# Tuning a minibinder for a phage tail assembly chaperone

The target is the phage tail assembly chaperone protein (E, or 41 or 14) from Achromobacter, or possibly one domain of it.

Target sequence: MLDSSFFVSGGVQPRDVELSDGKKHRLYFKEYSGAAFTQYALAIRSKDLKEKAVGMAILIAASLCEADGSEAITFERACELKPEVMQAIFAKVMEVNGVKKEGEGEKNA

Starting binder: VNLAELSPEGRKRVLLEKARGNFQRAATLLRLVKQDEAEALRERAEARESGTGVSPELEAQVASAKENVAMGKWFYTAYRKRYLRRAQ

Structure prediction before any mutation:
């Protein structure tokens, strides 16, 4: 009988993320919840621009996971990511959740 | 919900409802960030008319609002497409 390690966990997607060390790191992502998206939306709408900056950490904490879907990072630790690392990981969070930073493609331009 | 524990039909229903909720949330966000941009632009115009000048903080708020609108459009477009595709 094959153990669970031979099966893809539902909703968990691997991505290779190039970080500031120039190396690709294999990270795992799941779709964040609607609650996490709502918290993100509140953070980016804040007139206190320092509060806007934590929005990426909210979605990173909700999406970055272990290969089995378990928590890989707390919100507090995600807030401590170096800016360039946070940006690289957040880009993959958006990609896994079906959001492209450069738009949906030519039709929506 | 653990999608691996669901039947194929149950998985499809859960994903469809998640896509619908995400689309609704993205549509709401886009409306609100457009309102925020309009407000920030009005505040900047008032600062210019009053002769007080536009502070660096107000310029940053305008730039932030424009970034939020761009991001809101990306969320809206992506989630609308995903929802419509899964609703077939």

Every structure and outcome here comes from computation rather than measurement.

## 1. E39→Y + W74→D

Problem: The binder's E39 has no steady partner, while its W74 lies against target residues K100 through G103. Would E39→Y + W74→D change predicted binding relative to the starting design, our baseline?

Solution: Yes, it becomes far weaker, and the variant cannot be placed reliably on the target. Trading a broad ring for a short acid may be costly, but either mutation could be responsible.

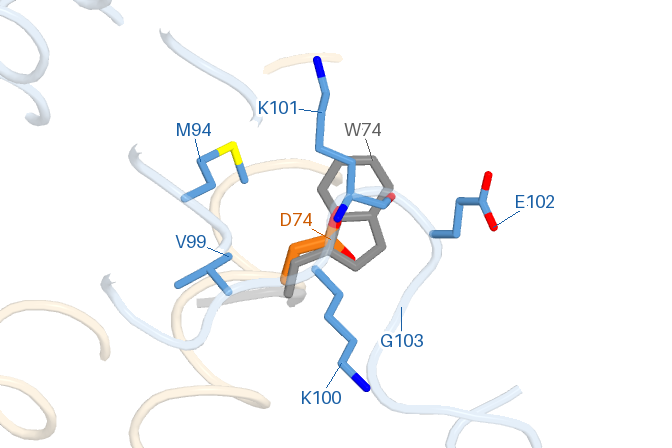
W74→D overlaid on the baseline pose near target V99 through G103, with the old side chain gray, the new one orange and target residues blue. These views use one predicted model apiece and draw its polar contacts as dashes; some don't hold up in repeat predictions, and the text doesn't count them.

## 2. A26→L + F75→I

Problem: Binder A26 grazes target F37, and binder F75 nestles against target F37, Y40 and V99. Is there any binding penalty from A26→L + F75→I?

Solution: Yes, a large predicted one, with no dependable binding geometry. Isoleucine may fill this hydrophobic patch less well than a flat ring, or leucine may crowd F37.

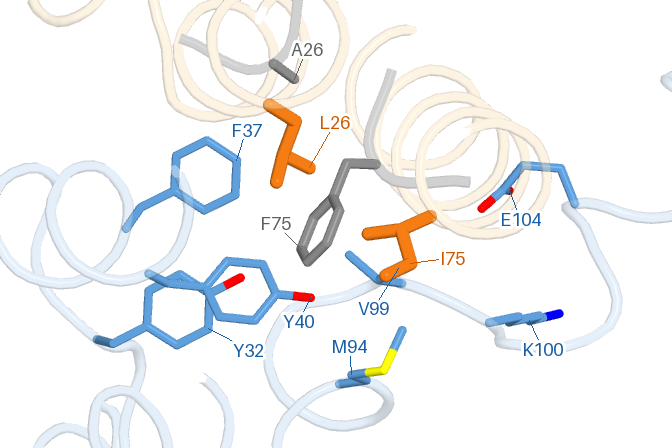
F75→I and A26→L overlaid on the baseline pose, near target F37, Y40 and V99.

## 3. L32→Q + S64→N

Problem: Binder L32 rests on target R45, and binder S64 hydrogen-bonds to target K52 through both backbone and side chain. Is L32→Q + S64→N an upgrade or a downgrade?

Solution: A predicted upgrade, and it becomes the baseline. Q32 still rests on R45, though binder V33 eases away from it. N64 hydrogen-bonds to K52 and also reaches target L49. Asparagine's extra reach may help, as may a polar glutamine beside the charged arginine.

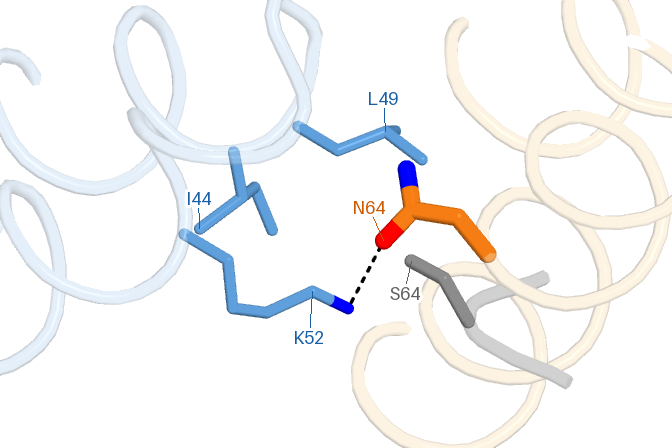
S64→N beside target I44, L49 and K52.

## 4. R25→I + M71→L + F75→Y

Problem: Binder R25 lies against target G34 and F37, binder M71 against target M94, and binder F75 against target F37, Y40 and V99. Would R25→I + M71→L + F75→Y bind any differently?

Solution: Yes, far more weakly in the prediction, which finds no convincing fit. Tyrosine may push a hydroxyl into a greasy patch, and the branched replacements may lack the reach of arginine and methionine. These effects cannot be separated.

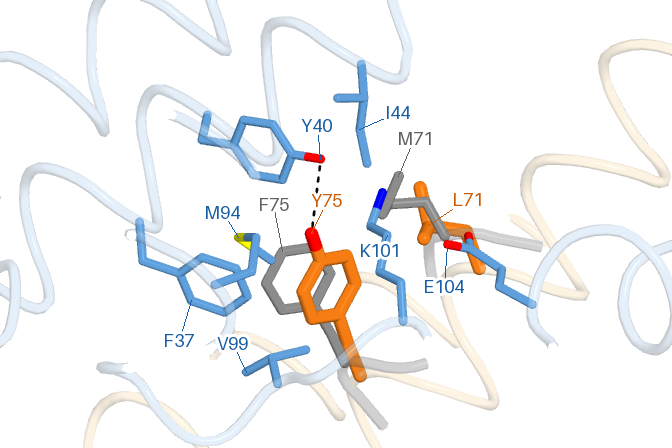
F75→Y and M71→L near target F37, Y40, M94 and V99.

## 5. N64→I + N68→W

Problem: Binder N64 and N68 both hydrogen-bond to target K52. N64 also touches target L49, while N68 sits against target I44 and hydrogen-bonds to its backbone. Does N64→I + N68→W carry a penalty?

Solution: Yes, a heavy predicted one, and the binder's placement becomes uncertain. Neither new side chain can accept a hydrogen bond from lysine, which probably undoes the polar network here.

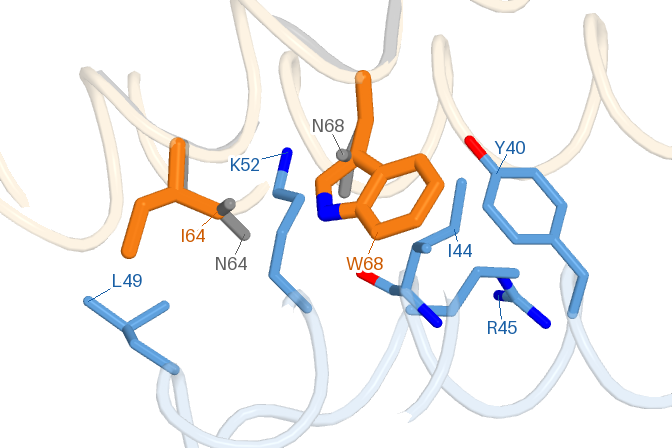
N68→W and N64→I overlaid on the baseline pose, near target I44, L49 and K52.

## 6. N68→Y

Problem: The amide of binder N68 bridges the target's I44 backbone and K52. Is N68→Y alone an upgrade or a downgrade?

Solution: A steep predicted downgrade, with no reliable pose. A compact amide can donate and accept hydrogen bonds at close quarters. Tyrosine, like tryptophan, is probably too bulky to reproduce that geometry.

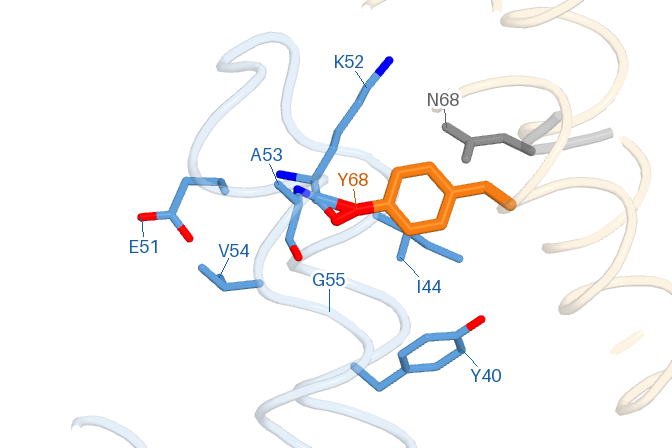
N68→Y near target Y40, I44 and K52.

## 7. E39→D + A60→L

Problem: In the baseline, binder E39 just brushes target K47, as binder A60 does target L49. Would E39→D + A60→L alter binding?

Solution: Yes, predicted binding weakens. L60 now presses against L49 and binder W74 gains contact with target V99, but D39 has no steady partner. The shorter acid may lose some attraction to K47, though the contacts do not clearly explain the decline.

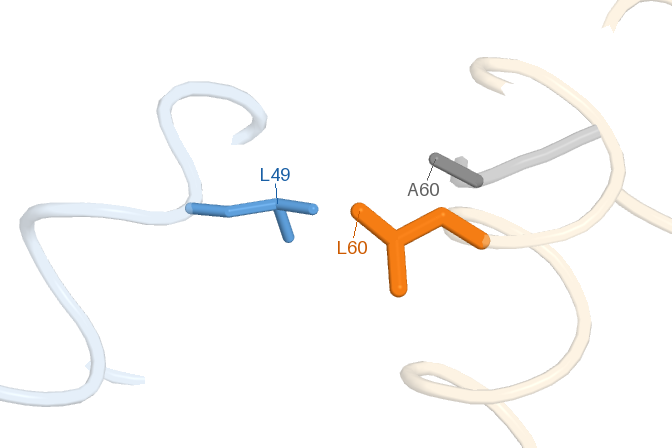
A60→L beside target L49.

## 8. N2→Y + K18→R + Q32→Y

Problem: Binder N2 sits in a loop with no lasting target contact. On the binder's first helix, K18 forms a salt bridge with target E31, and Q32 leans on target R45. Any penalty from N2→Y + K18→R + Q32→Y?

Solution: Yes, a severe computed one, leaving no trustworthy complex. Arginine keeps the charge but changes its shape, and tyrosine may crowd R45. No single mutation can be blamed.

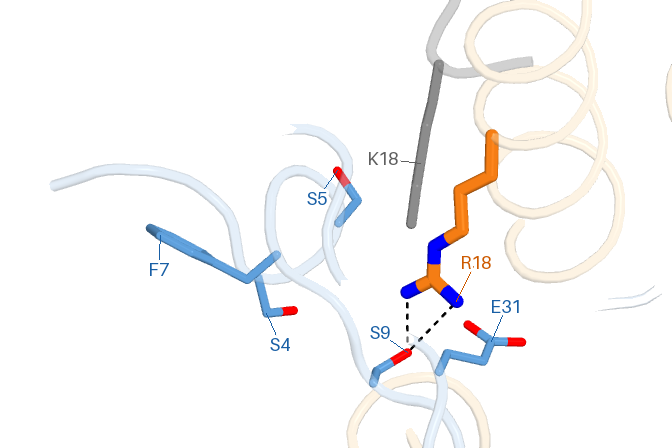
K18→R near target E31, F7 and S9.

## 9. Q32→D

Problem: Binder Q32 offers target R45 a neutral amide. Is Q32→D a step up or down?

Solution: Neither; predicted binding is about the same, so the baseline keeps Q32. D32 stays against R45 and adds a salt bridge, and binder V33 regains its contact there. The cost of pulling water away from the charges may offset their attraction.

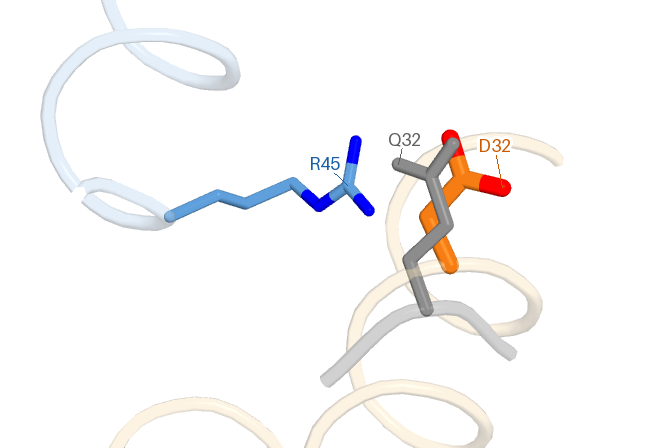
Q32→D beside target R45.

## 10. V33→W + F75→T

Problem: Binder V33 only skims target R45, while binder F75 fills the target patch of F37, Y40 and V99. Would V33→W + F75→T shift binding?

Solution: Yes, it is predicted to fall sharply, with no well-defined pose. Small, polar threonine probably leaves the patch underfilled, although tryptophan's bulk may also interfere.

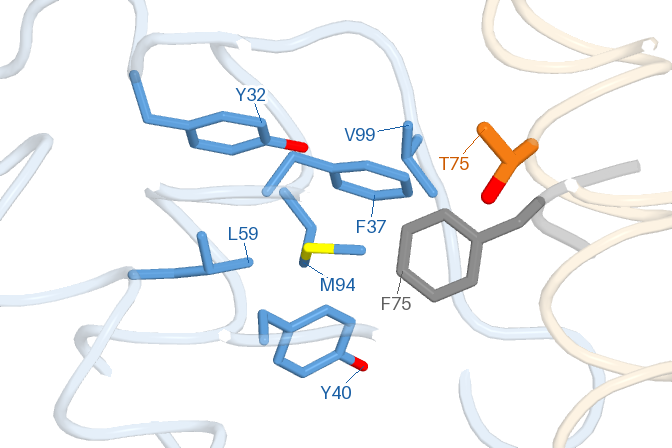
F75→T near target F37, Y40, M94 and V99.

## 11. W74→N

Problem: Binder W74 now lies against K100 and N108 in the target's C-terminal tail. Does W74→N cost anything?

Solution: No, it brings a predicted bonus and joins the baseline. N74 makes only glancing contact with target V99 through E102. The contacts do not explain the gain, but the highly charged tail may settle more easily beside a smaller side chain.

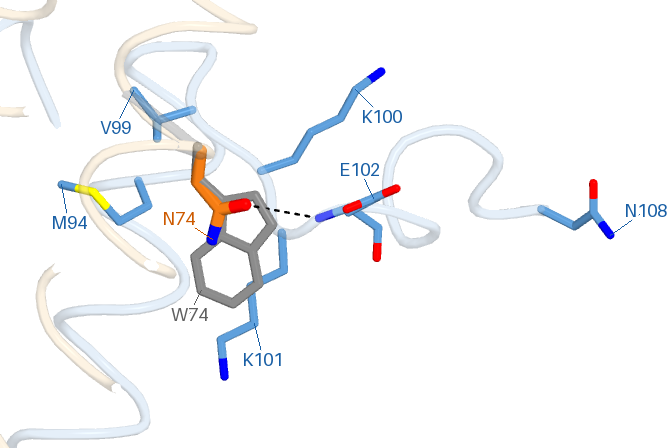
W74→N near target V99 through E102 and N108.

## 12. K81→Q

Problem: K81, on the binder's second helix, has no consistent target partner. Is K81→Q an upgrade or a downgrade?

Solution: A sideways move in the prediction, so the baseline stands. Q81 has no partner either, suggesting that this charge matters little to the interface.

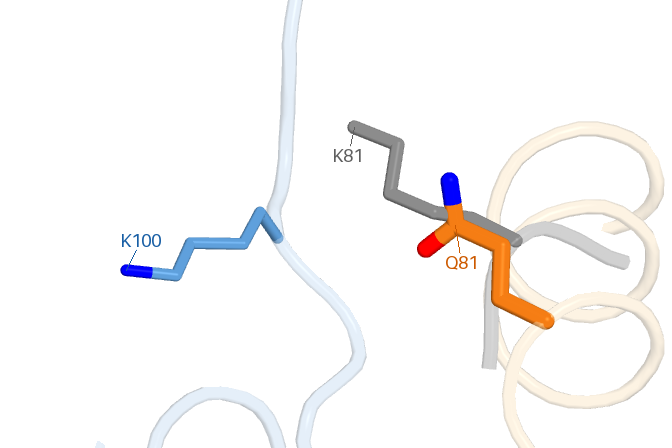
K81→Q with target K100.

## 13. E5→S + V14→A + K73→R

Problem: Binder E5 (loop), V14 (first helix) and K73 (second helix) all lack steady target contacts. Would E5→S + V14→A + K73→R make a difference?

Solution: Essentially none to predicted binding, and the variant is set aside. The new residues also stay clear of the target. A salt bridge appears between binder E39 and target K47, without evident benefit.

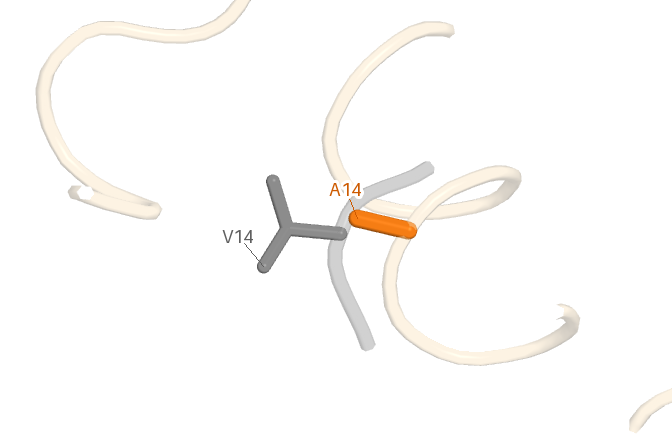
V14→A, with no target residue close enough to draw.

## 14. D36→Q + Q61→G + A78→I

Problem: Binder D36 forms a salt bridge with target R45, binder Q61 grazes target K47, and binder A78 tucks against target V99. Any penalty from D36→Q + Q61→G + A78→I?

Solution: Yes, a large predicted one, with no credible docking arrangement. Each mutation is a suspect: glutamine removes a charge pair, glycine can loosen a helix, and isoleucine may not fit where alanine does.

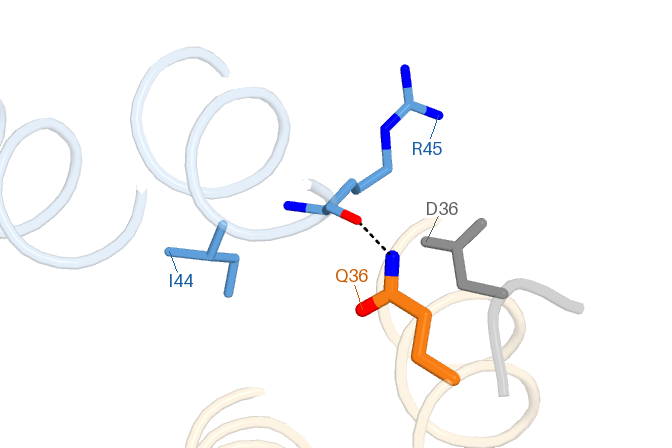
D36→Q beside target I44 and R45.

## 15. V14→A + K73→R + N74→L

Problem: Binder V14 and K73 have no regular partners, and binder N74 skims target V99 through E102. Is V14→A + K73→R + N74→L an upgrade or a downgrade?

Solution: A predicted upgrade, and all three mutations enter the baseline. A14 and R73 remain unengaged, L74 lightly touches target V99 and K100, and binder M71 regains contact with target M94.

V14→A and K73→R were part of the neutral variant 13, so L74 is the likeliest contributor. Leucine favors helices more than asparagine or aspartate does and is smaller than tryptophan, so it may steady the second helix without crowding the target's tail.

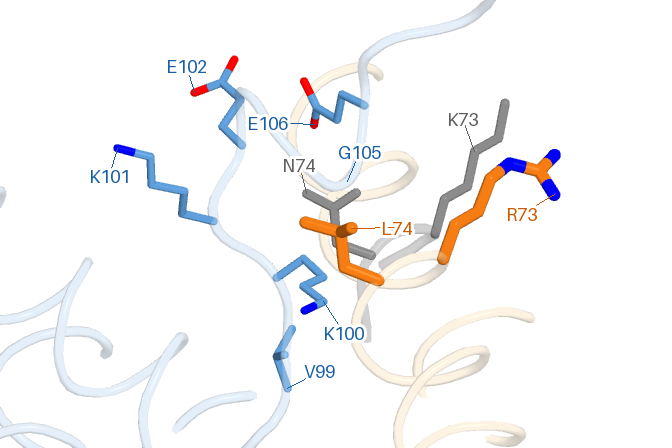
N74→L and K73→R near target V99 through E102.

## 16. L29→V + A78→H

Problem: Binder L29 sits among target F37, A41, I44 and R45, and binder A78 meets target V99. Would L29→V + A78→H bind differently from the baseline?

Solution: Yes, modelled binding is far weaker and the pose is uncertain. Valine may be too short to reach across the target helix, histidine may be too large beside V99, or both.

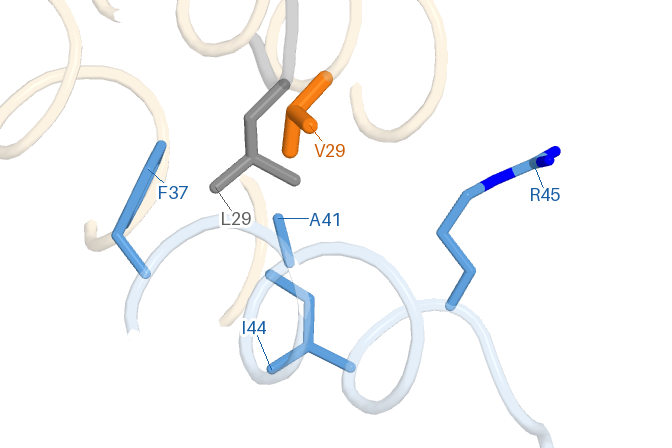
L29→V facing target F37, A41, I44 and R45.

## 17. L29→W + R82→S

Problem: Binder L29 covers that same helical patch, and binder R82 hydrogen-bonds to the backbone of target N97. Is there a price for L29→W + R82→S?

Solution: Yes, a steep predicted one. W29 keeps leucine's partners and adds target Y40, and binder L74 settles against target V99. However, S82 has no steady partner, and binder M71 loses target M94. The large ring may nudge the second helix out of place, or the lost hydrogen bond may matter more.

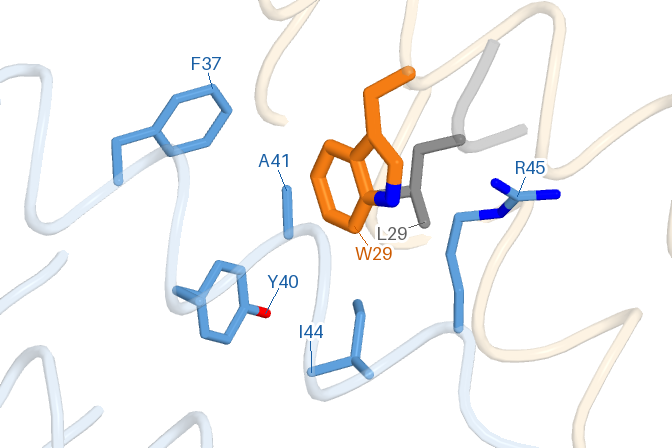
L29→W facing target F37, Y40, A41, I44 and R45.

## The resulting design

The best design is variant 15, predicted to bind far better than the start. Altogether it carries V14→A + L32→Q + S64→N + K73→R + W74→L.

Final binder: VNLAELSPEGRKRALLEKARGNFQRAATLLRQVKQDEAEALRERAEARESGTGVSPELEAQVANAKENVAMGRLFYTAYRKRYLRRAQ

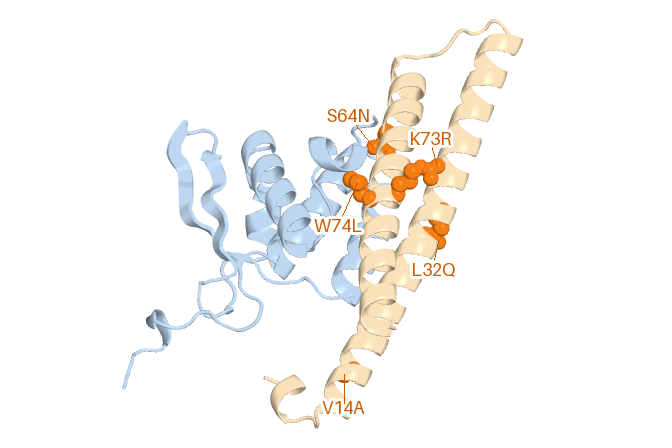
The final complex, with the target pale blue, the binder pale orange and side chains that differ from the start as orange spheres.

## What this target wants

The predictions favor a closely fitted hydrophobic center. Binder L29 lies along target F37, A41, I44 and R45, and binder F75 meets target F37, Y40 and V99. Around them, binder R25 and Y79 flank target F37, binder M71 covers target F90 and M94, and the binder's small A78 sits against target V99. Every variant changing L29, F75 or A78 fares far worse, although always alongside other mutations.

They also favor precise polar partners. The clearest case is a compact amide at binder position 68, linking the target's I44 backbone and K52, with binder N64 and E67 also engaging that lysine. The best design keeps salt bridges from binder D36 to target R45 and from binder K18 to target E31. Glutamine and aspartate serve about equally at binder position 32, while position 74 appears to prefer leucine to asparagine, and asparagine to tryptophan.

The predictions argue against aromatic bulk at position 68, against resizing the central hydrophobic side chains, and against assuming that an extra contact or salt bridge makes a better binder.